Engineer: The target is the bacterial flagellar protein FliL: MSNRLQRGKNSGFIRKAGTLFIAALFIAGSWLSWKYRDELRVPLAHFKKAWDNAYPKGQVRCSVASTVDGNHYLRMKLAIPCEDRKQRLQLSRNLPRFKNQFLMKMSEPEVREAVKNRDFETIRHHIIKILNNISKKPVKSVYFEGFLYD

The starting design is a 64-residue minibinder: MKITDVAKDFPGKDGKPITVAGYLDENGKVVPIPSKDFFPEAVKEFKEKFKDRTPEEVEKELFD

Structure prediction before any mutation:
């Protein structure tokens, strides 16, 4: 609790525990889709297809962690759907550039306020803008596989 | 007071992201953040999944 360095960077060894978490989310999503299928506008079949369509030709995953204003900690795990293998390789090779540019953006008031106000669409928009400076083909969406602001 | 904001995207119509969000207070209580676009029962499951968890435990669950 007292040290952010212990918190967010050494979790690779416990990847097996992530399977339990993912299974729980899948079960919950399936039960909710079945129970509220007419009222939720996300039918069960479309739920699975929408998830598969988010990663049609592969994806790039990226983790970003930063201290914000010296007192707050931000961590994100992103999934970036790619149109083809060339875009996937280009983004993978340039992830350090993306991370550096995003960390610089965190010093800007608009992005900090978006994080504080839980404005995930504004955060997503800025992430896509940065990725489009790196990628030759447009990046059309990005997904928060995890978001934590403390 | 320490308040930890957490979120995760789920696929929506046509693959558009639906963000399910909440926060953990320092006692580990989950308070969901309502949205017109997310499933009420997913909020309940999110809350129960992270009930009584420290921010460190939530981070591990989200990023592993």
């Amino acid at each position: 609790m007292s040290n952010r360095l212990q918190r967010g960077k050494n979790s690779g060894f416990i990847r097996k525990a992530g399977t339990l978490f993912i299974a729980a989310l899948f079960i919950a999503g399936s039960w909710l889709s079945w129970k509220y299928r007419d009222e939720l506008r996300v039918p069960l079949a479309h739920f699975k297809k929408a998830w598969d369509n988010a990663y049609p030709k592969g994806q790039v995953r990226c983790s970003v962690a930063s201290t914000v204003d010296g007192n707050h900690y931000l961590r994100m795990k992103l999934a970036i759907p790619c149109e083809d293998r060339k875009q996937r390789l280009q983004l993978s090779r340039n992830l350090p550039r993306f991370k550096n540019q995003f960390l610089m953006k965190m010093s800007e008031p608009e992005v900090r306020e978006a994080v504080k106000n839980r404005d995930f669409e504004t955060i997503r928009h800025h992430i896509i803008k940065i990725l489009n400076n790196i990628s030759k083909k447009p990046v059309k969406s990005v997904y928060f596989e995890g978001f934590l602001y403390d | 007071m320490k308040i930890t904001d957490v979120a995760k995207d789920f696929p929506g119509k046509d693959g558009k992201p639906i963000t399910v969000a909440g926060y953990l207070d320092e006692n580990g209580k989950v308070v969901p953040i309502p949205s017109k676009d997310f499933f009420p029962e997913a909020v309940k499951e999110f809350k129960e999944k992270f009930k009584d968890r420290t921010p460190e435990e939530v981070e591990k669950e989200l990023f592993d």

How does it sit?

Analyst: Every structure here is a computed model, and every binding effect is predicted from those models, not measured. The binder's first strand runs along a target strand, with Asp5, Ala7 and Asp9 making backbone hydrogen bonds to target Tyr149, Phe147 and Phe144. Binder Asp5, Asp9 and Glu59 form salt bridges with target Arg118, Arg124 and Arg75, and Phe63, on the binder's second helix, lies across the target's strands.

Engineer: The first step changes binder phenylalanine 10 to histidine and lysine 49 to arginine. What happens?

Analyst: Phe10, in the first strand, grazes target Leu25 and Trp51, while Lys49, in the first helix, grazes target Ala24. The variant ranks lower and has no reliable pose. Such faint contacts do not explain the loss.

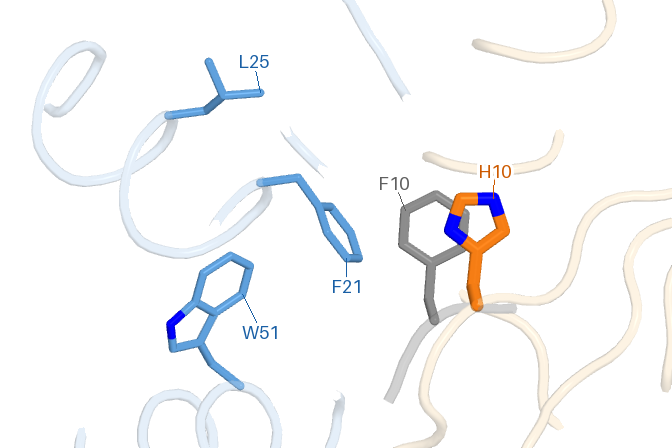
Phenylalanine 10 to histidine, with the old side chain gray, the new one orange, and target Phe21, Leu25 and Trp51 blue. In every panel, a dashed line is a polar contact in that particular model; the text counts only contacts that most of the models share.

Engineer: What about lysine 2 to tyrosine with alanine 7 to phenylalanine?

Analyst: Lys2 is a loop residue without a steady partner, while Ala7 nestles against target Phe120 and Phe147. Predicted affinity is lower, and the binder's placement is uncertain. A ring replacing a methyl group may pry the paired strands apart.

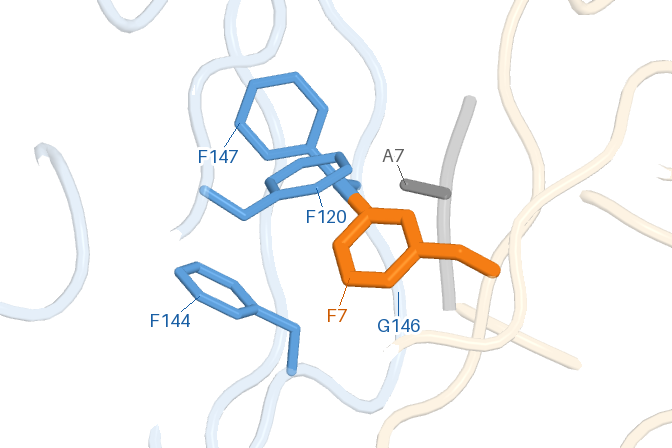
Alanine 7 to phenylalanine, near target Phe120 and Phe147.

Engineer: And threonine 19 to aspartate with lysine 49 to threonine?

Analyst: Binder Thr19, in the second strand, rests on target Phe120 and hydrogen-bonds to Arg124; Lys49 only brushes target Ala24. The pair is predicted to be harmful. No dependable pose emerges, but although aspartate could suit the arginine, its charge may sit poorly against the aromatic ring.

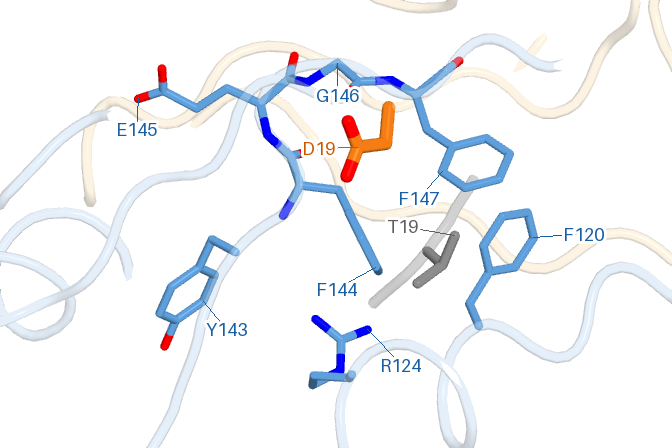
Threonine 19 to aspartate, overlaid on the earlier pose beside target Phe120 and Arg124.

Engineer: How do phenylalanine 63 to leucine and aspartate 64 to alanine fare?

Analyst: Phe63 covers target Arg75 through Lys77 and Gly146 through Leu148, while the terminal Asp64 skims target Arg15. This design ranks lower, with no clear placement. Leucine is hydrophobic too, but may lack the broad, flat face needed to cover that patch.

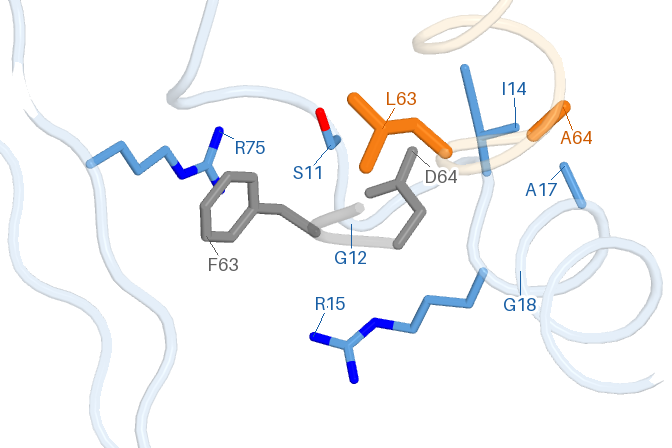
Phenylalanine 63 to leucine and aspartate 64 to alanine, on the earlier pose with target Arg15 and Arg75.

Engineer: Suppose we take alanine 7 to lysine and aspartate 64 to glycine?

Analyst: That replaces the methyl against target Phe120 and Phe147, along with the acid skimming target Arg15. Predicted affinity falls, and the pose is unresolved. A long, charged side chain probably fits badly in alanine's nonpolar niche.

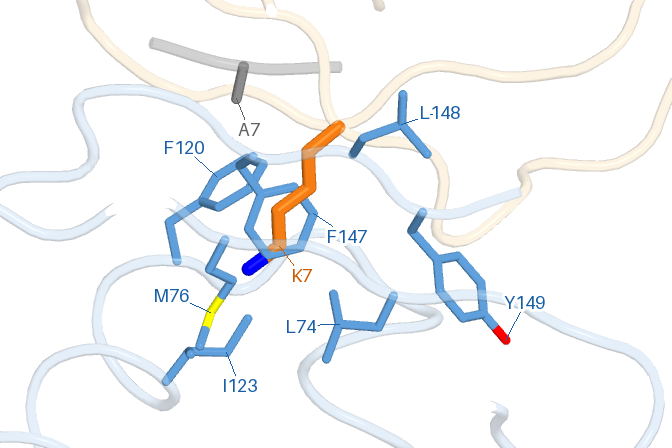
Alanine 7 to lysine, superimposed on the earlier pose near target Phe120 and Phe147.

Engineer: What of glycine 15 to alanine with isoleucine 33 to leucine?

Analyst: The backbone of Gly15, in the second strand, hydrogen-bonds to target Tyr143, and Ile33, in a loop, leans on target Arg118. Together the mutations are predicted to be harmful, leaving no trustworthy pose. Glycine may permit a backbone shape that alanine strains, though isoleucine's branching could also matter.

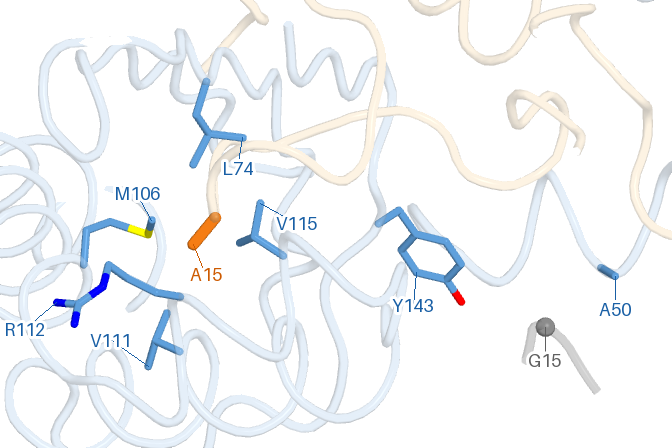
Glycine 15 to alanine, placed on the earlier pose with target Ala50 and Tyr143.

Engineer: Next is threonine 4 to glutamine with phenylalanine 63 to histidine.

Analyst: Thr4, in the first strand, touches target Leu148 and hydrogen-bonds to Asp150; Phe63 covers the patch around target Gly146. The result ranks lower and cannot be placed reliably. Histidine keeps a ring, but perhaps one too small and polar, and glutamine may overshoot threonine's partner.

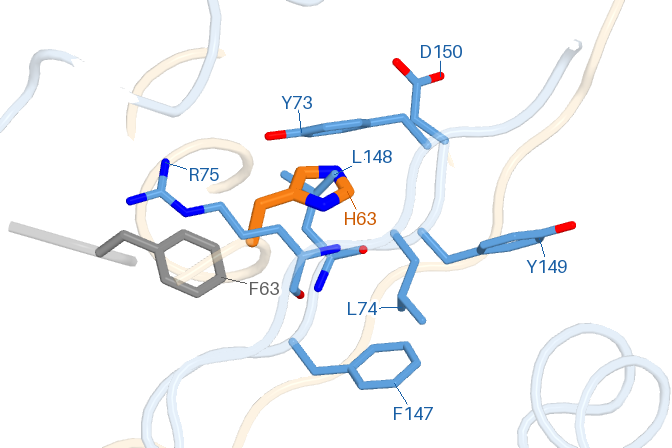
Phenylalanine 63 to histidine, on the earlier pose near target Arg75, Phe147 and Leu148.

Engineer: How about aspartate 5 to valine and proline 55 to phenylalanine?

Analyst: Asp5 forms the salt bridge with target Arg118 and lies against Tyr149. Pro55, in the second helix, has no steady contact. Predicted affinity is about unchanged, so the starting design remains the incumbent. In a shifted pose, Val5 keeps the backbone bond and still touches Arg118, while Phe55 reaches target Leu148 and Asp150. The new packing may offset the lost salt bridge.

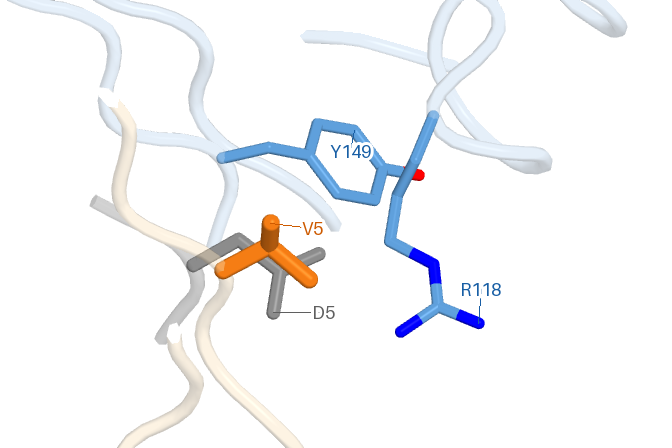
Aspartate 5 to valine, beside target Arg118 and Tyr149.

Engineer: And alanine 7 to valine with aspartate 64 to alanine?

Analyst: Ala7 sits against target Phe120 and Phe147, and Asp64 hardly reaches target Arg15. The variant ranks lower, without a settled pose. Phenylalanine, lysine and valine all accompany losses at position 7, which suggests little spare room, although each comes with a second mutation.

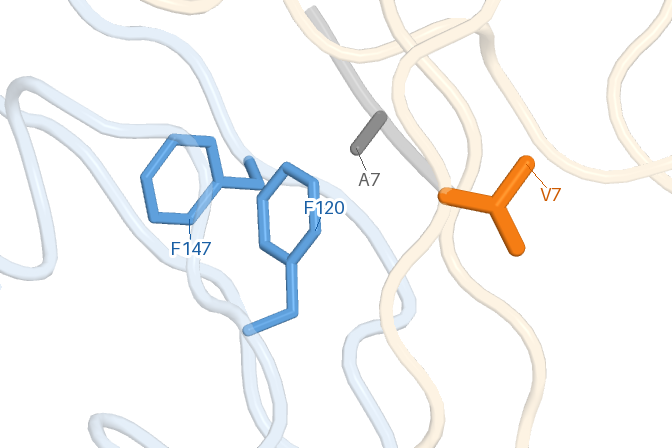
Alanine 7 to valine, overlaid on the earlier pose with target Phe120 and Phe147.

Engineer: What follows from proline 17 to aspartate and glutamate 41 to tyrosine?

Analyst: Pro17, in the second strand, lies against target Arg124 and Tyr143; Glu41, in the first helix, meets target Tyr36. Predicted affinity is lower, and the new contacts are uncertain. Proline's rigid, nonpolar ring may offer more here than another charge near the arginine.

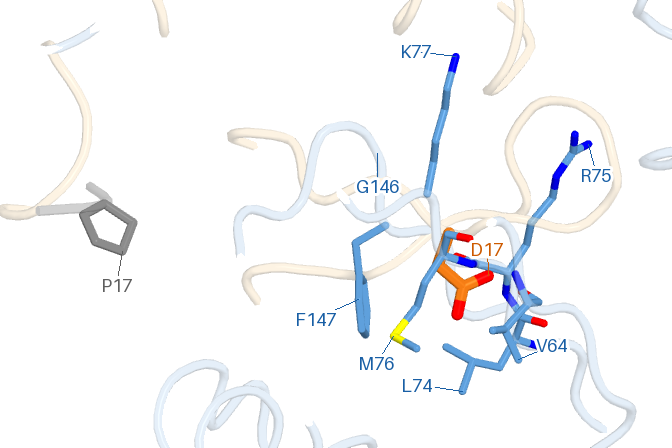
Proline 17 to aspartate, on the earlier pose with target Arg75, Met76 and Phe147.

Engineer: Consider lysine 2 to phenylalanine with aspartate 9 to tyrosine.

Analyst: Lys2 has no lasting contact, but Asp9 pairs with target Arg124, touches Tyr143 and hydrogen-bonds to the Phe144 backbone. This step is predicted to be harmful and yields no convincing pose. Trading a compact, well-connected acid for a bulky neutral ring is the likelier cause.

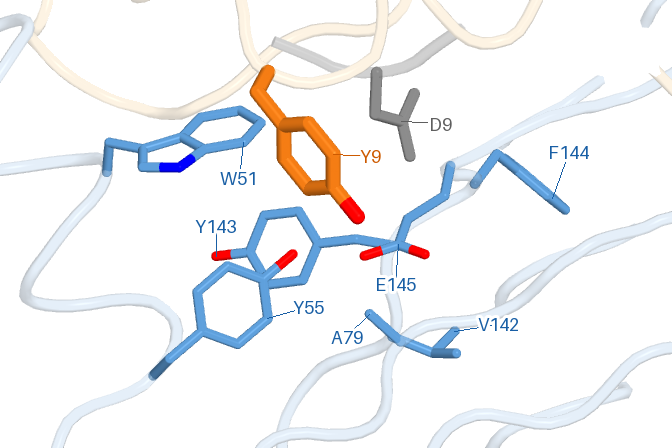
Aspartate 9 to tyrosine, superimposed on the earlier pose near target Tyr143 and Phe144.

Engineer: What about phenylalanine 10 to proline and isoleucine 33 to valine?

Analyst: Phe10 brushes target Leu25 and Trp51, and Ile33 rests on target Arg118. The pair ranks lower, with its placement in doubt. Proline restricts the backbone and lacks an amide hydrogen, so it may distort the strand next to binder Asp9.

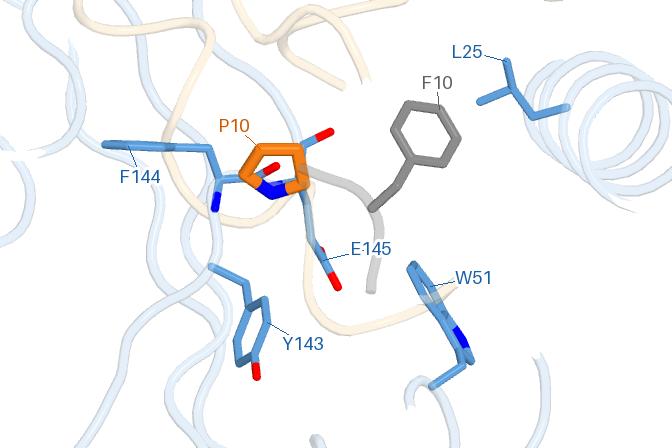
Phenylalanine 10 to proline, on the earlier pose with target Leu25, Trp51 and Tyr143.

Engineer: And isoleucine 18 to arginine with phenylalanine 39 to threonine?

Analyst: Ile18, in the second strand, grazes target Val42, while Phe39, in a loop, presses on target Leu40. Predicted affinity drops, and no firm pose appears. Both replacements are more polar, which could cost hydrophobic contact or unsettle the binder's fold.

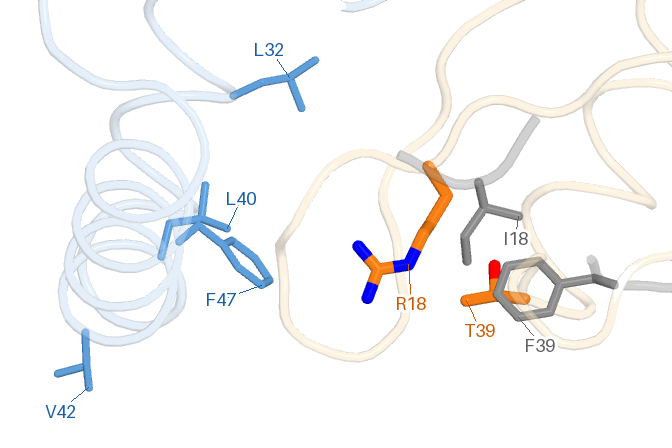
Phenylalanine 39 to threonine and isoleucine 18 to arginine, near target Leu40 and Val42.

Engineer: How do glycine 12 to aspartate and lysine 47 to glutamate do?

Analyst: Gly12, in the first strand, just reaches target Ala50; binder Lys47, in the first helix, has no steady partner. This design ranks higher and becomes the incumbent. The pose shifts, with Asp12 lightly touching target Phe47 and Ala50 and binder Glu47 still free of steady contact. These contacts do not explain the gain.

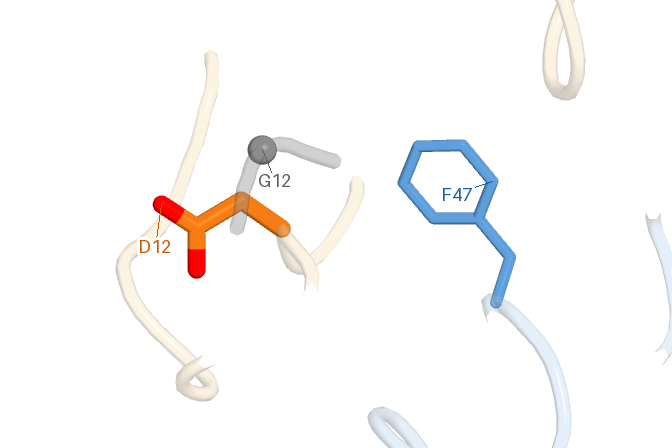
Glycine 12 to aspartate, beside target Phe47.

Engineer: From that incumbent, what about phenylalanine 10 to tyrosine and proline 55 to leucine?

Analyst: In this pose Phe10 has no steady contact, and Pro55 rests on target Thr19. Predicted affinity is much higher, and both mutations are carried forward. The pose moves again: binder Tyr10 and Glu45 settle against target Phe47, while Leu55 grazes target Leu148. Packing around Phe47 may help, as may replacing a helical proline, but neither mutation can be credited alone.

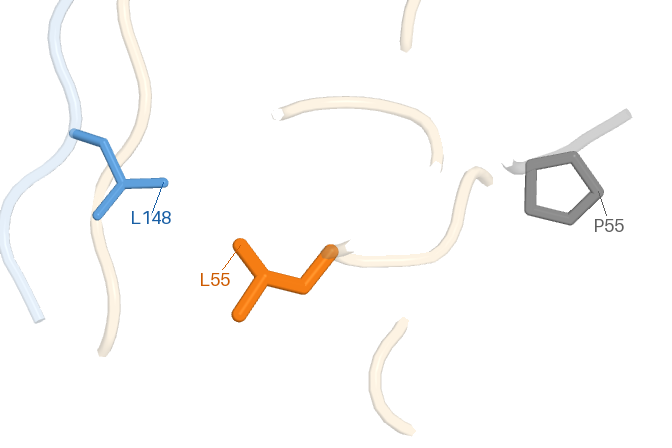
Proline 55 to leucine near target Leu148, with the old binder laid onto the new pose.

Engineer: Then isoleucine 3 to threonine with tyrosine 23 to arginine?

Analyst: Ile3, in the opening loop, brushes target Arg118 and Tyr149; Tyr23, in the second strand, also skims Arg118. The pair is predicted to be helpful and joins the incumbent. Thr3 hydrogen-bonds to Arg118 through both backbone and side chain. Those bonds may outweigh two apparent costs: binder Arg23 puts a like charge near Arg118, and binder Ile33 loses its contact there.

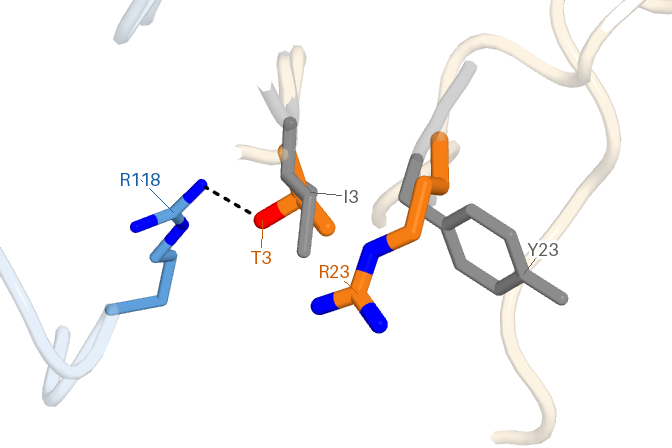
Isoleucine 3 to threonine and tyrosine 23 to arginine, around target Arg118.

Engineer: What happens with aspartate 5 to tyrosine and lysine 8 to leucine?

Analyst: Asp5 holds its salt bridge to target Arg118, and Lys8, on the same strand, hydrogen-bonds to the backbone of target Glu145. The variant ranks lower than the incumbent. Tyr5 spreads over target Val115, Arg118, Phe120, Phe147 and Tyr149, and Leu8 touches Glu145, but both original polar links disappear. Binder Thr3 also loses a bond to Arg118, and Ala7 no longer packs against Phe147. Extra packing apparently cannot repay those losses.

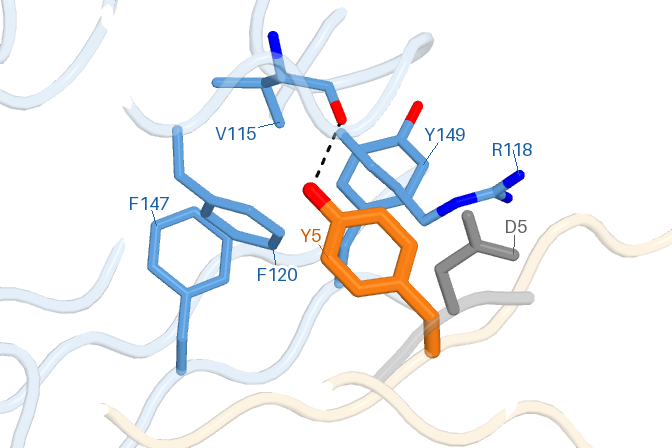
Aspartate 5 to tyrosine, among target Val115, Arg118, Phe120, Phe147 and Tyr149.

Engineer: And phenylalanine 63 to tryptophan with aspartate 64 to arginine?

Analyst: Phe63 still covers the patch around target Met76 and Gly146, while Asp64 now has no steady partner. The mutations are predicted to be harmless but bring no clear gain, so the incumbent stays. Trp63 covers the same residues, Arg64 grazes target Lys77, and binder Leu55 closes on target Leu148. Either large aromatic ring seems able to serve this patch.

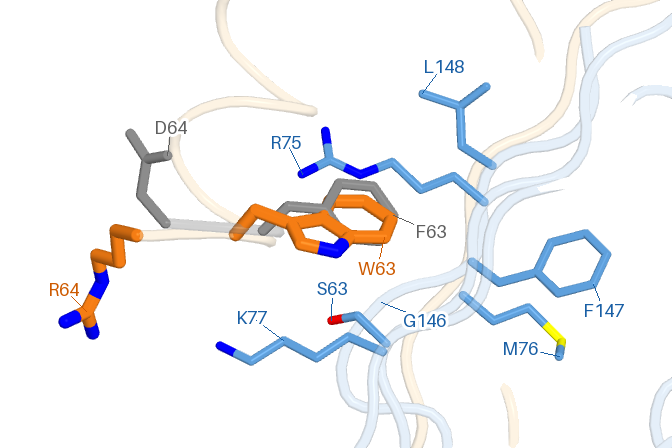
Phenylalanine 63 to tryptophan and aspartate 64 to arginine, near target Arg75, Lys77 and Leu148.

Engineer: Which design comes out best overall?

Analyst: The incumbent, which ranks far higher than the start: MKTTDVAKDYPDKDGKPITVAGRLDENGKVVPIPSKDFFPEAVKEFEEKFKDRTLEEVEKELFD

It carries isoleucine 3 to threonine, phenylalanine 10 to tyrosine, glycine 12 to aspartate, tyrosine 23 to arginine, lysine 47 to glutamate and proline 55 to leucine. Its interface is predicted with confidence.

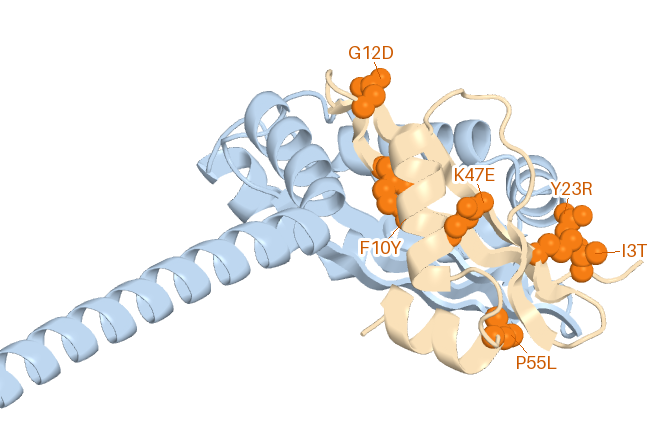
The final complex, with the target pale blue, the binder pale orange, and side chains that differ from the start as orange spheres.

Engineer: So what does this target want from a binder?

Analyst: The mutations come in pairs, so preferences at single positions are inferences. The predictions favor a strand paired with target Phe144 through Tyr149, with a small alanine at binder position 7 and acids at 5, 9 and 59 facing the target's arginines. They also favor keeping binder Gly15, Pro17 and Thr19 beside that strand, and a large aromatic at 63. Around this core, the gains come with binder Tyr10 against target Phe47 and a small hydrogen-bonding residue at 3 beside target Arg118.

They disfavor bulk at binder position 7, proline at 10, aspartate at 17 or 19, and leucine or histidine at 63. Valine at 5 is tolerated alongside new packing elsewhere, but designs that trade the salt bridge at 5 or 9 for a bulky tyrosine rank lower.